Side-chain replacements in a minibinder against a BC1872 family protein

The target is a BC1872 family protein from Bacillaceae.

Target sequence: MNIRKIECLIAENVFGWKTTYYQNIDIISAFTEDEEISIPDHFSPTSDITDSWKVIKELRYKGIYVTIDSMNCTVTAFVMKEDQTPPYNYRSTLATEQCESIEMNDLPLKICLVALKSLGVNVEGIVT

Starting binder sequence: SIEHMSPSFQVVFLRRIREHPPEHRATAEKFFDENEGKSDEEIAAAILADPEISDIAESVLAQQ

All structures are predictions, and every verdict on binding is computed from their interfaces rather than measured.

The first step combines p.Phe13Trp, p.His20Phe and p.Leu61Phe. In the starting binder, Phe13 and His20 rest on target Ile25, and Leu61 lies against target Tyr22. The predicted effect is negative. The variant cannot be placed reliably on the target; larger rings may crowd the interface, but no single replacement can be blamed.

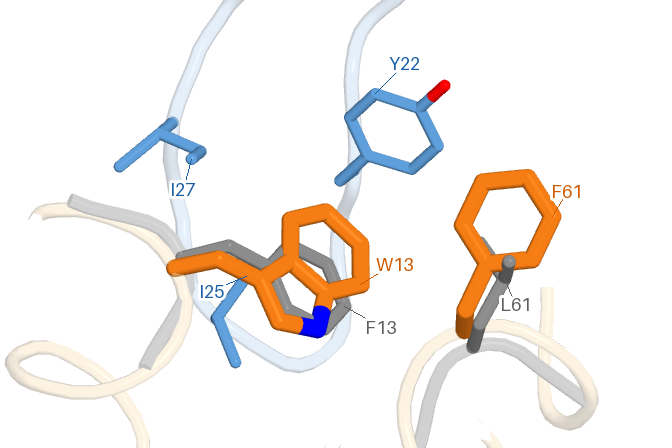
Replacements p.Phe13Trp and p.Leu61Phe near target Tyr22, Ile25 and Ile27, with old side chains gray, new ones orange and target residues blue. Only one of the repeated predictions is pictured each time, with dashes for its possible hydrogen bonds; some don't hold up in repeat predictions, and the text doesn't count them.

Next, p.Leu61Lys alone alters the binder leucine that meets target Tyr22. It is predicted to be deleterious. Lysine only grazes the ring, which suggests that a flexible, charged side chain covers it less well than a branched hydrocarbon.

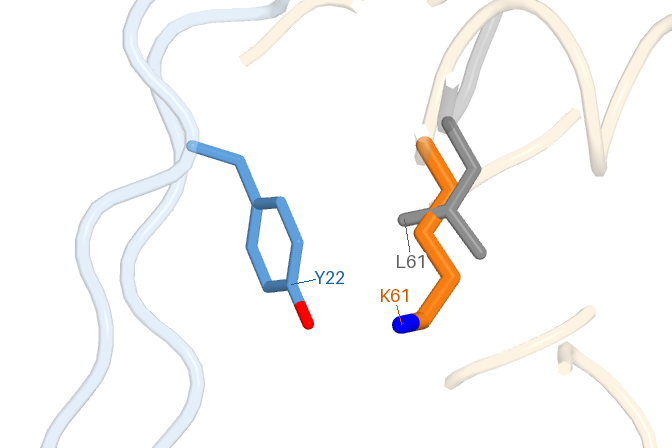
Replacement p.Leu61Lys beside target Tyr22.

The starting design then receives p.Phe9Glu and p.Gln63Asp. Binder Phe9, in the first helix, sits among target Tyr22, Ile27, Ser29, Glu36, Ile37 and Ser38, whereas Gln63 just brushes target Asn24. The predicted effect is strongly negative, and no dependable binding mode emerges. Trading a well-surrounded ring for a carboxylate near target Glu36 is the likelier cause, though it is not isolated.

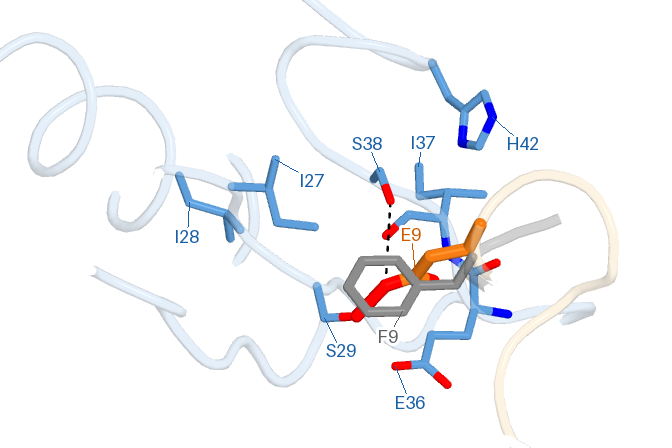
Replacement p.Phe9Glu among target Ile27, Ser29, Glu36, Ile37 and Ser38.

Another step joins p.Met5Gln, p.Arg16His and p.Leu61Lys. Binder Met5 lightly touches target Tyr22 and Glu36, and Leu61 covers Tyr22. Binder Arg16 lies along target Ile25 and Ile27 and forms a salt bridge with Asp41, despite the nearby positive charge of target Arg4. Together they are predicted to be strongly deleterious. The complex becomes uncertain, perhaps because the shorter, mostly uncharged histidine cannot keep the salt bridge, compounding the cost of Lys61.

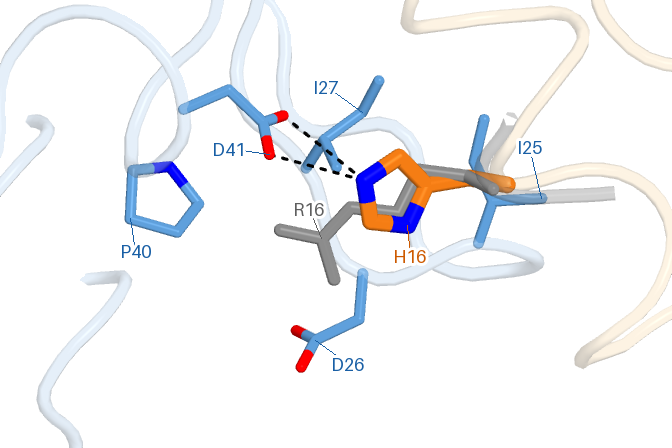
Replacement p.Arg16His near target Ile25, Ile27 and Asp41.

With p.His20Tyr, a different ring takes the binder position that rests on target Ile25. This is predicted to be neutral, and the starting design remains the running best. Tyrosine makes the same contact, so either ring appears adequate here.

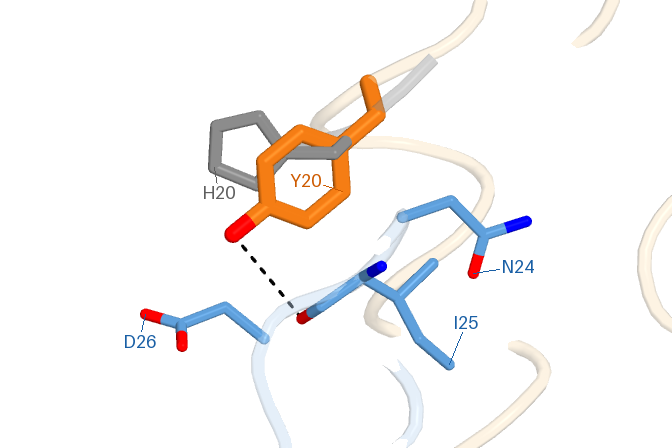
Replacement p.His20Tyr near target Asn24, Ile25 and Asp26.

Replacement p.Val12Ala shortens a side chain of the binder's first helix that presses against target Ser38 and Asp41. The predicted effect is positive, and Ala12 enters the running best. Alanine retains contact with Asp41 but gives up the packing on Ser38. It may fit this close, polar spot more comfortably, and it also favors a helix more than valine does.

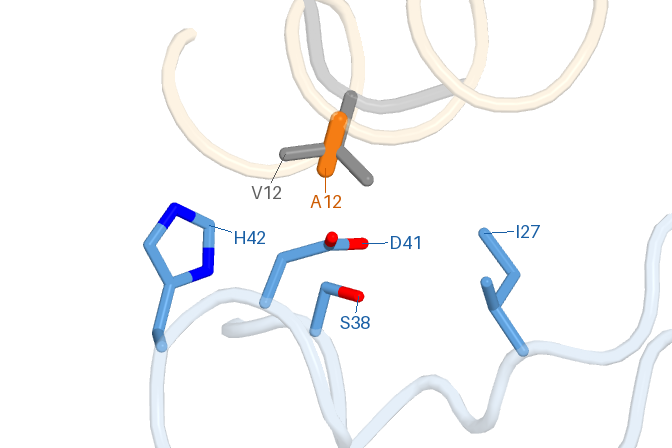
Replacement p.Val12Ala near target Ser38 and Asp41.

On this background come p.Ala12Arg, p.Arg16His and p.Gln63Arg. Binder Ala12 touches target Asp41; Arg16 pairs with that aspartate and lies on target Ile25, Ile27 and Pro40; Gln63 skims target Asn24. The combination is predicted to be strongly deleterious. It yields no trustworthy complex, so a new arginine near Asp41 does not appear to compensate for the one removed, possibly for lack of room at position 12.

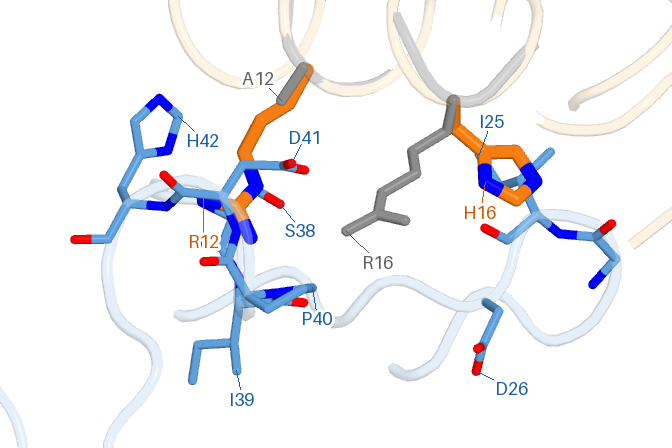
Replacements p.Arg16His and p.Ala12Arg, laid onto the earlier design's pose, near target Ile25, Ser38, Pro40 and Asp41.

A single replacement, p.Phe9Thr, concerns the binder ring lodged among target Tyr22, Ile27, Ser29, Glu36 and Ser38. Its predicted effect is strongly negative. The binder has no well-defined placement, presumably because a small, polar threonine cannot fill the space of the ring. The loss is thus traceable to position 9 alone, even without an added charge.

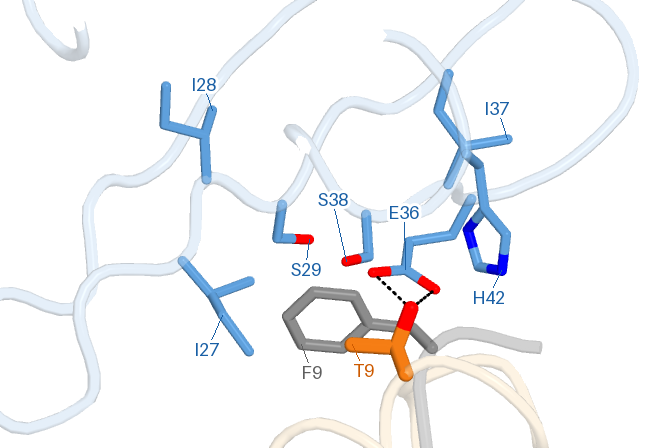
Replacement p.Phe9Thr among target Ile27, Ser29, Glu36 and Ser38.

The next step brings together p.Ser8Thr, p.His20Tyr and p.Asp40Ala. Binder Ser8 hydrogen-bonds to target Glu35, His20 rests on target Ile25, and Asp40, in the third helix, is marginally in touch with target His42. The set is predicted to be beneficial, and all three are carried forward. Thr8 keeps the hydrogen bond and adds packing against Glu35 and His42, Tyr20 stays on Ile25, and Ala40 makes no lasting contact. Binder Phe9 gains target Ile28 and Phe13 gains target Tyr22, while Ala12 eases away from Asp41. Closer packing or one less negative charge near an acidic surface could help, but the credit cannot be divided.

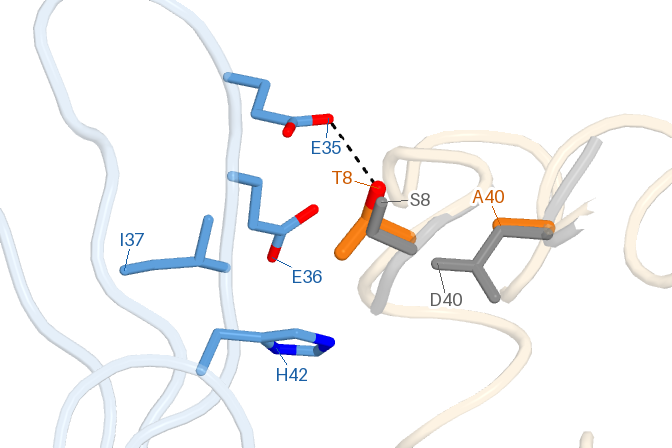
Replacements p.Ser8Thr and p.Asp40Ala near target Glu35 and His42.

Replacements p.Arg16Trp and p.Gln63Leu exchange the binder arginine that spans target Ile25, Ile27, Pro40 and Asp41, and the glutamine at the fringe of target Asn24. A strongly negative effect is predicted, with no credible bound arrangement. Tryptophan offers nonpolar surface but no charge for Asp41, which again points to the arginine, although Leu63 may contribute.

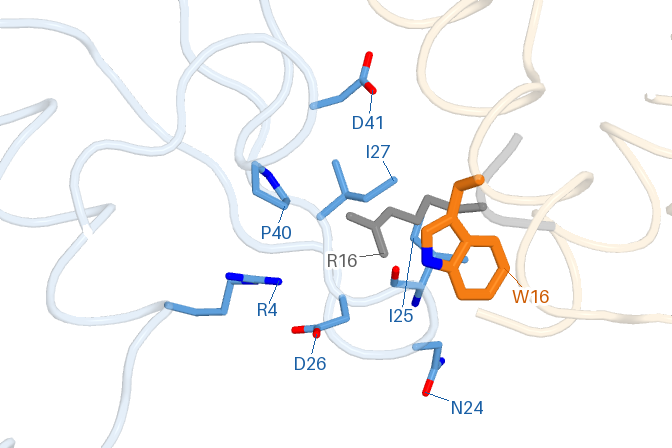
Replacement p.Arg16Trp near target Arg4, Ile25, Ile27, Pro40 and Asp41.

Then p.Thr8Ser is paired with p.Gln64Asn. Binder Thr8 bonds to target Glu35 and touches His42; the terminal Gln64 lies on target Tyr22 and hydrogen-bonds to the backbone of Tyr21, Gln23 and Asn24. The pair is predicted to be deleterious. Ser8 loses the hydrogen bond and most of the packing. Asn64 loses the bond to Tyr21 but engages the Asn24 side chain, and binder Ala12 returns to target Asp41. Either shortening could account for the decline.

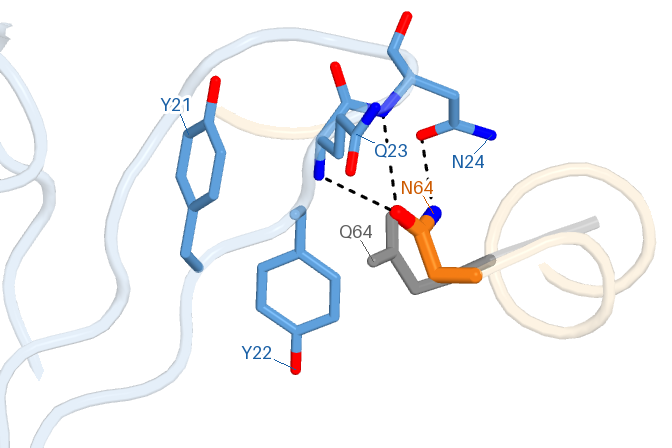
Replacement p.Gln64Asn beside target Tyr21, Tyr22, Gln23 and Asn24.

The same p.Thr8Ser, at the contact with target Glu35 and His42, is next combined with p.Pro21Leu, which replaces a binder loop proline that has no persistent target partner. Here the predicted effect is positive, and both join the running best. Ser8 makes only glancing contacts, but Leu21 settles on target Ile25, as does binder Ile17. Binder Arg16 gains a hydrogen bond to the backbone of target Asp26. Binder Gln64 gains one to target Asn24 and loses that to Tyr21, while Val60 loses its backbone bond to Asn24. Fuller nonpolar cover of Ile25 is a plausible reason, although Leu21 is not tested alone.

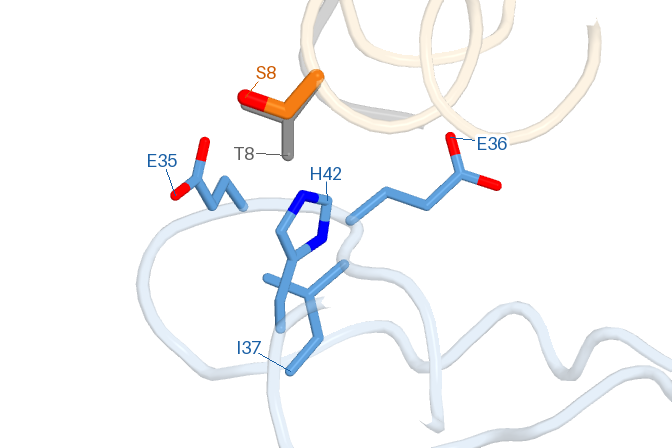
Replacement p.Thr8Ser near target Glu35, Glu36 and His42.

A further step comprises p.Glu41Lys, p.Leu61Lys and p.Gln64Asn. Binder Glu41 has no regular contact with the target, Leu61 and Gln64 both lie on target Tyr22, and Gln64 bonds to Gln23 and Asn24. The net result is predicted to be neutral, so none is retained. Lys41 stays clear of the target, Lys61 hardly reaches Tyr22, Asn64 bonds to the backbone of target Tyr21 and Gln23, and binder Val60 meets target Ile25. Since Lys61 alone is unfavorable in the starting design, other changes may offset it here.

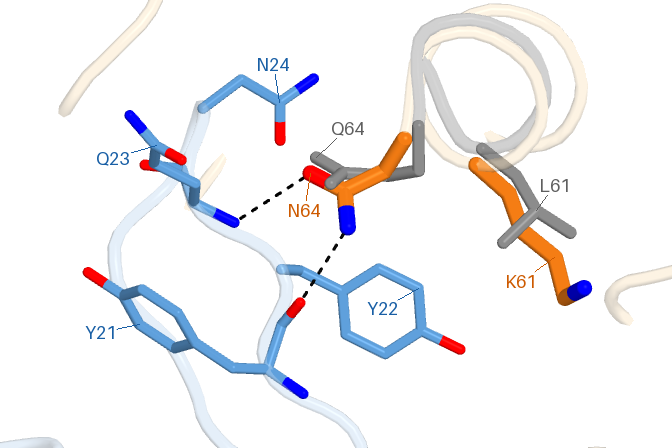
Replacements p.Gln64Asn and p.Leu61Lys near target Tyr21, Tyr22, Gln23 and Asn24.

Replacements p.Ser6Gln and p.Gln64Tyr act near opposite ends of the binder. Ser6 lies against target Glu36, with hydrogen bonds involving both backbones, and Gln64 engages target Tyr22, Gln23 and Asn24. They are predicted to be strongly deleterious. Yet Gln6 keeps the bonds and adds contact with target Glu35, Tyr64 engages the same target residues as before, and binder Gln63 gains a bond to Asn24. These contacts do not explain the outcome.

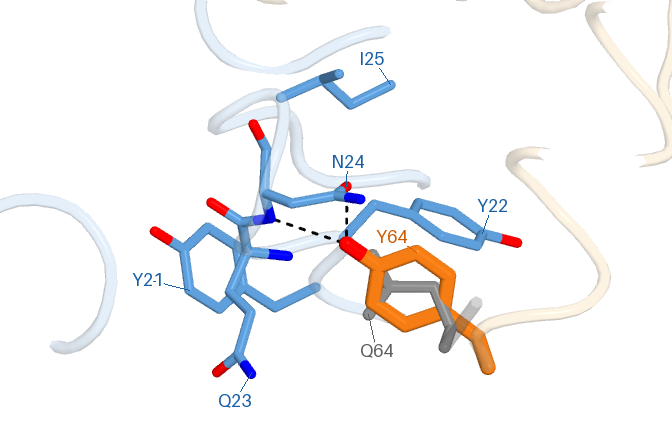
Replacement p.Gln64Tyr near target Tyr22, Gln23 and Asn24.

With p.Ala12Gly, the binder loses a methyl group that now only skirts target Ile27, Ser38, Asp41 and His42. The predicted effect is strongly negative, and the binding mode is left unresolved. Such light contacts seem insufficient to account for this; more probably, glycine destabilizes the helix carrying Phe9 and Arg16.

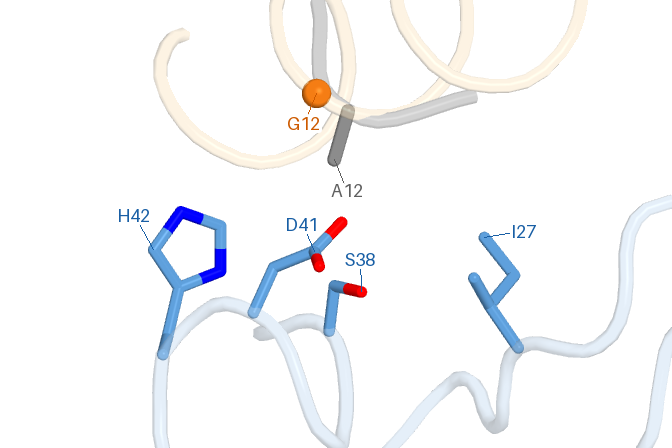
Replacement p.Ala12Gly near target Ile27, Ser38, Asp41 and His42.

Three starting residues return in p.Ala12Val, p.Tyr20His and p.Ala40Asp. Beforehand, binder Ala12 has only those light contacts, Ala40 has none that last, and Tyr20 lies on target Ile25 and Asp26, now hydrogen-bonding to the latter. The reversion is predicted to be deleterious. Val12 presses on target Ile27 and Asp41, His20 keeps only Ile25, and Asp40 remains unengaged. Packing is also lost between binder Ser6, Phe9 and Ile17 and target Glu36, Ile28 and Ile25, respectively. Valine may displace the helix, consistent with the earlier preference for alanine, though the lost Asp26 bond could also matter.

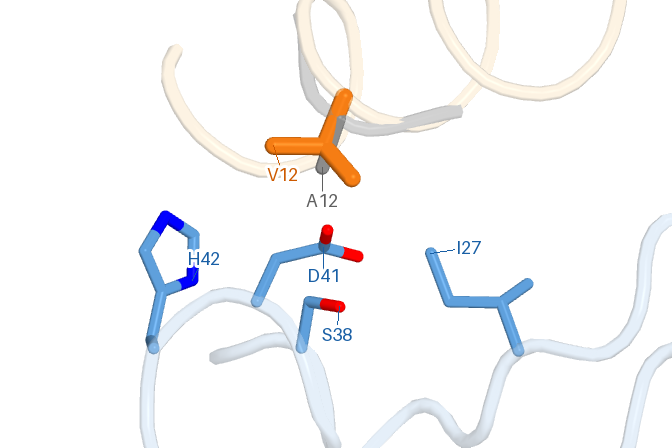
Replacement p.Ala12Val near target Ile27, Ser38, Asp41 and His42.

In another step, p.Phe9Arg accompanies p.Val60Ser. Binder Phe9 is enclosed by target Tyr22, Ile27 to Ser29 and Glu36 to Ser38, while Val60 only brushes target Asn24 and Ile25. The prediction is of a strongly negative effect. No convincing complex forms in the model. As with glutamate and threonine, a polar residue at position 9 probably fails to replace the ring's packing, though Ser60 is not separately assessed.

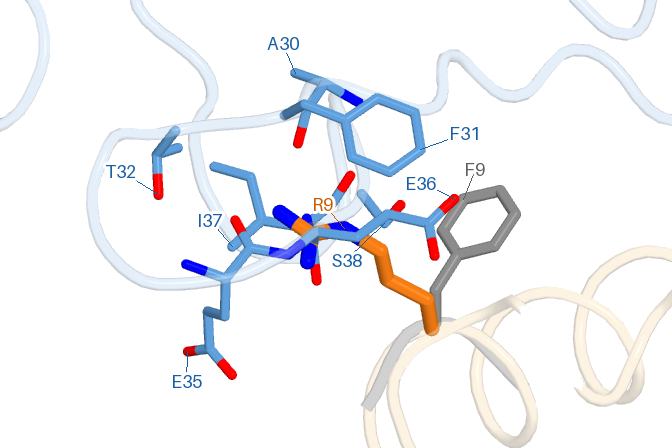
Replacement p.Phe9Arg, laid onto the earlier design's pose, near target Glu35, Glu36, Ile37 and Ser38.

Replacement p.His4Asn alters a binder loop residue in faint contact with target Glu36. It is predicted to be neutral and is not kept. Asparagine is equally peripheral, so this position probably contributes little.

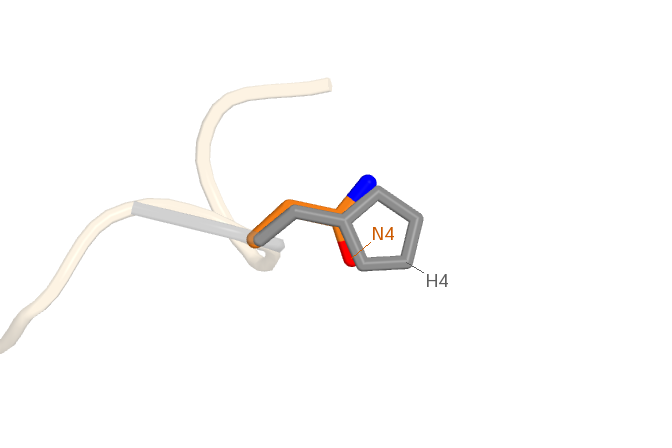
Replacement p.His4Asn, with no target residue close enough to be drawn.

The best design overall carries p.Val12Ala, p.His20Tyr, p.Pro21Leu and p.Asp40Ala, with position 8 back at serine. Its modelled interface is confident, and it is predicted to bind far better than the starting design.

Final binder sequence: SIEHMSPSFQVAFLRRIREYLPEHRATAEKFFDENEGKSAEEIAAAILADPEISDIAESVLAQQ

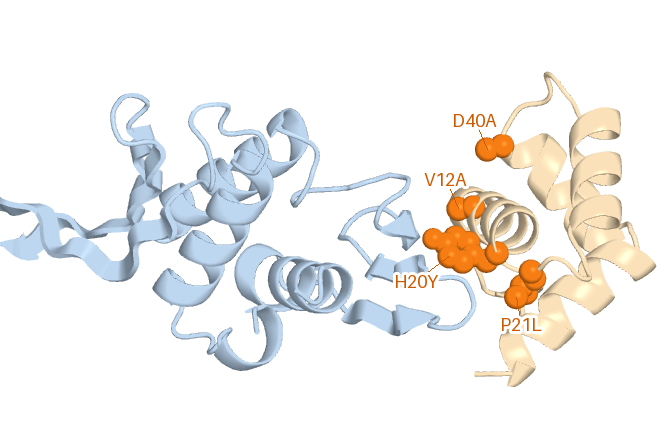
The final complex, with the target pale blue, the binder pale orange and side chains that differ from the start as orange spheres.

The predictions favor an interface built on the binder's first helix. Position 9 suits phenylalanine, set between target Tyr22, Ile27 to Ser29 and Glu36 to Ser38. Position 16 suits arginine, whose chain lies on target Ile25, Ile27 and Pro40 and whose charge meets Asp41, although it is only ever replaced alongside other residues. Between them, position 12 does best with the small, helix-forming alanine. Target Ile25 appears to want nonpolar cover, supplied by binder Phe13, Ile17, Tyr20 and Leu21, with Tyr20 also bonding to target Asp26. At the edges, the favored design keeps Ser6 against target Glu36, Leu61 on target Tyr22, and Gln64 bonded to target Gln23 and Asn24.

The predictions argue against polar or charged residues at binder position 9, glycine or greater bulk at 12, loss of the arginine at 16 and, less firmly, lysine at 61. They also disfavor enlarging positions 6 and 64 together, even where this appears to add contacts.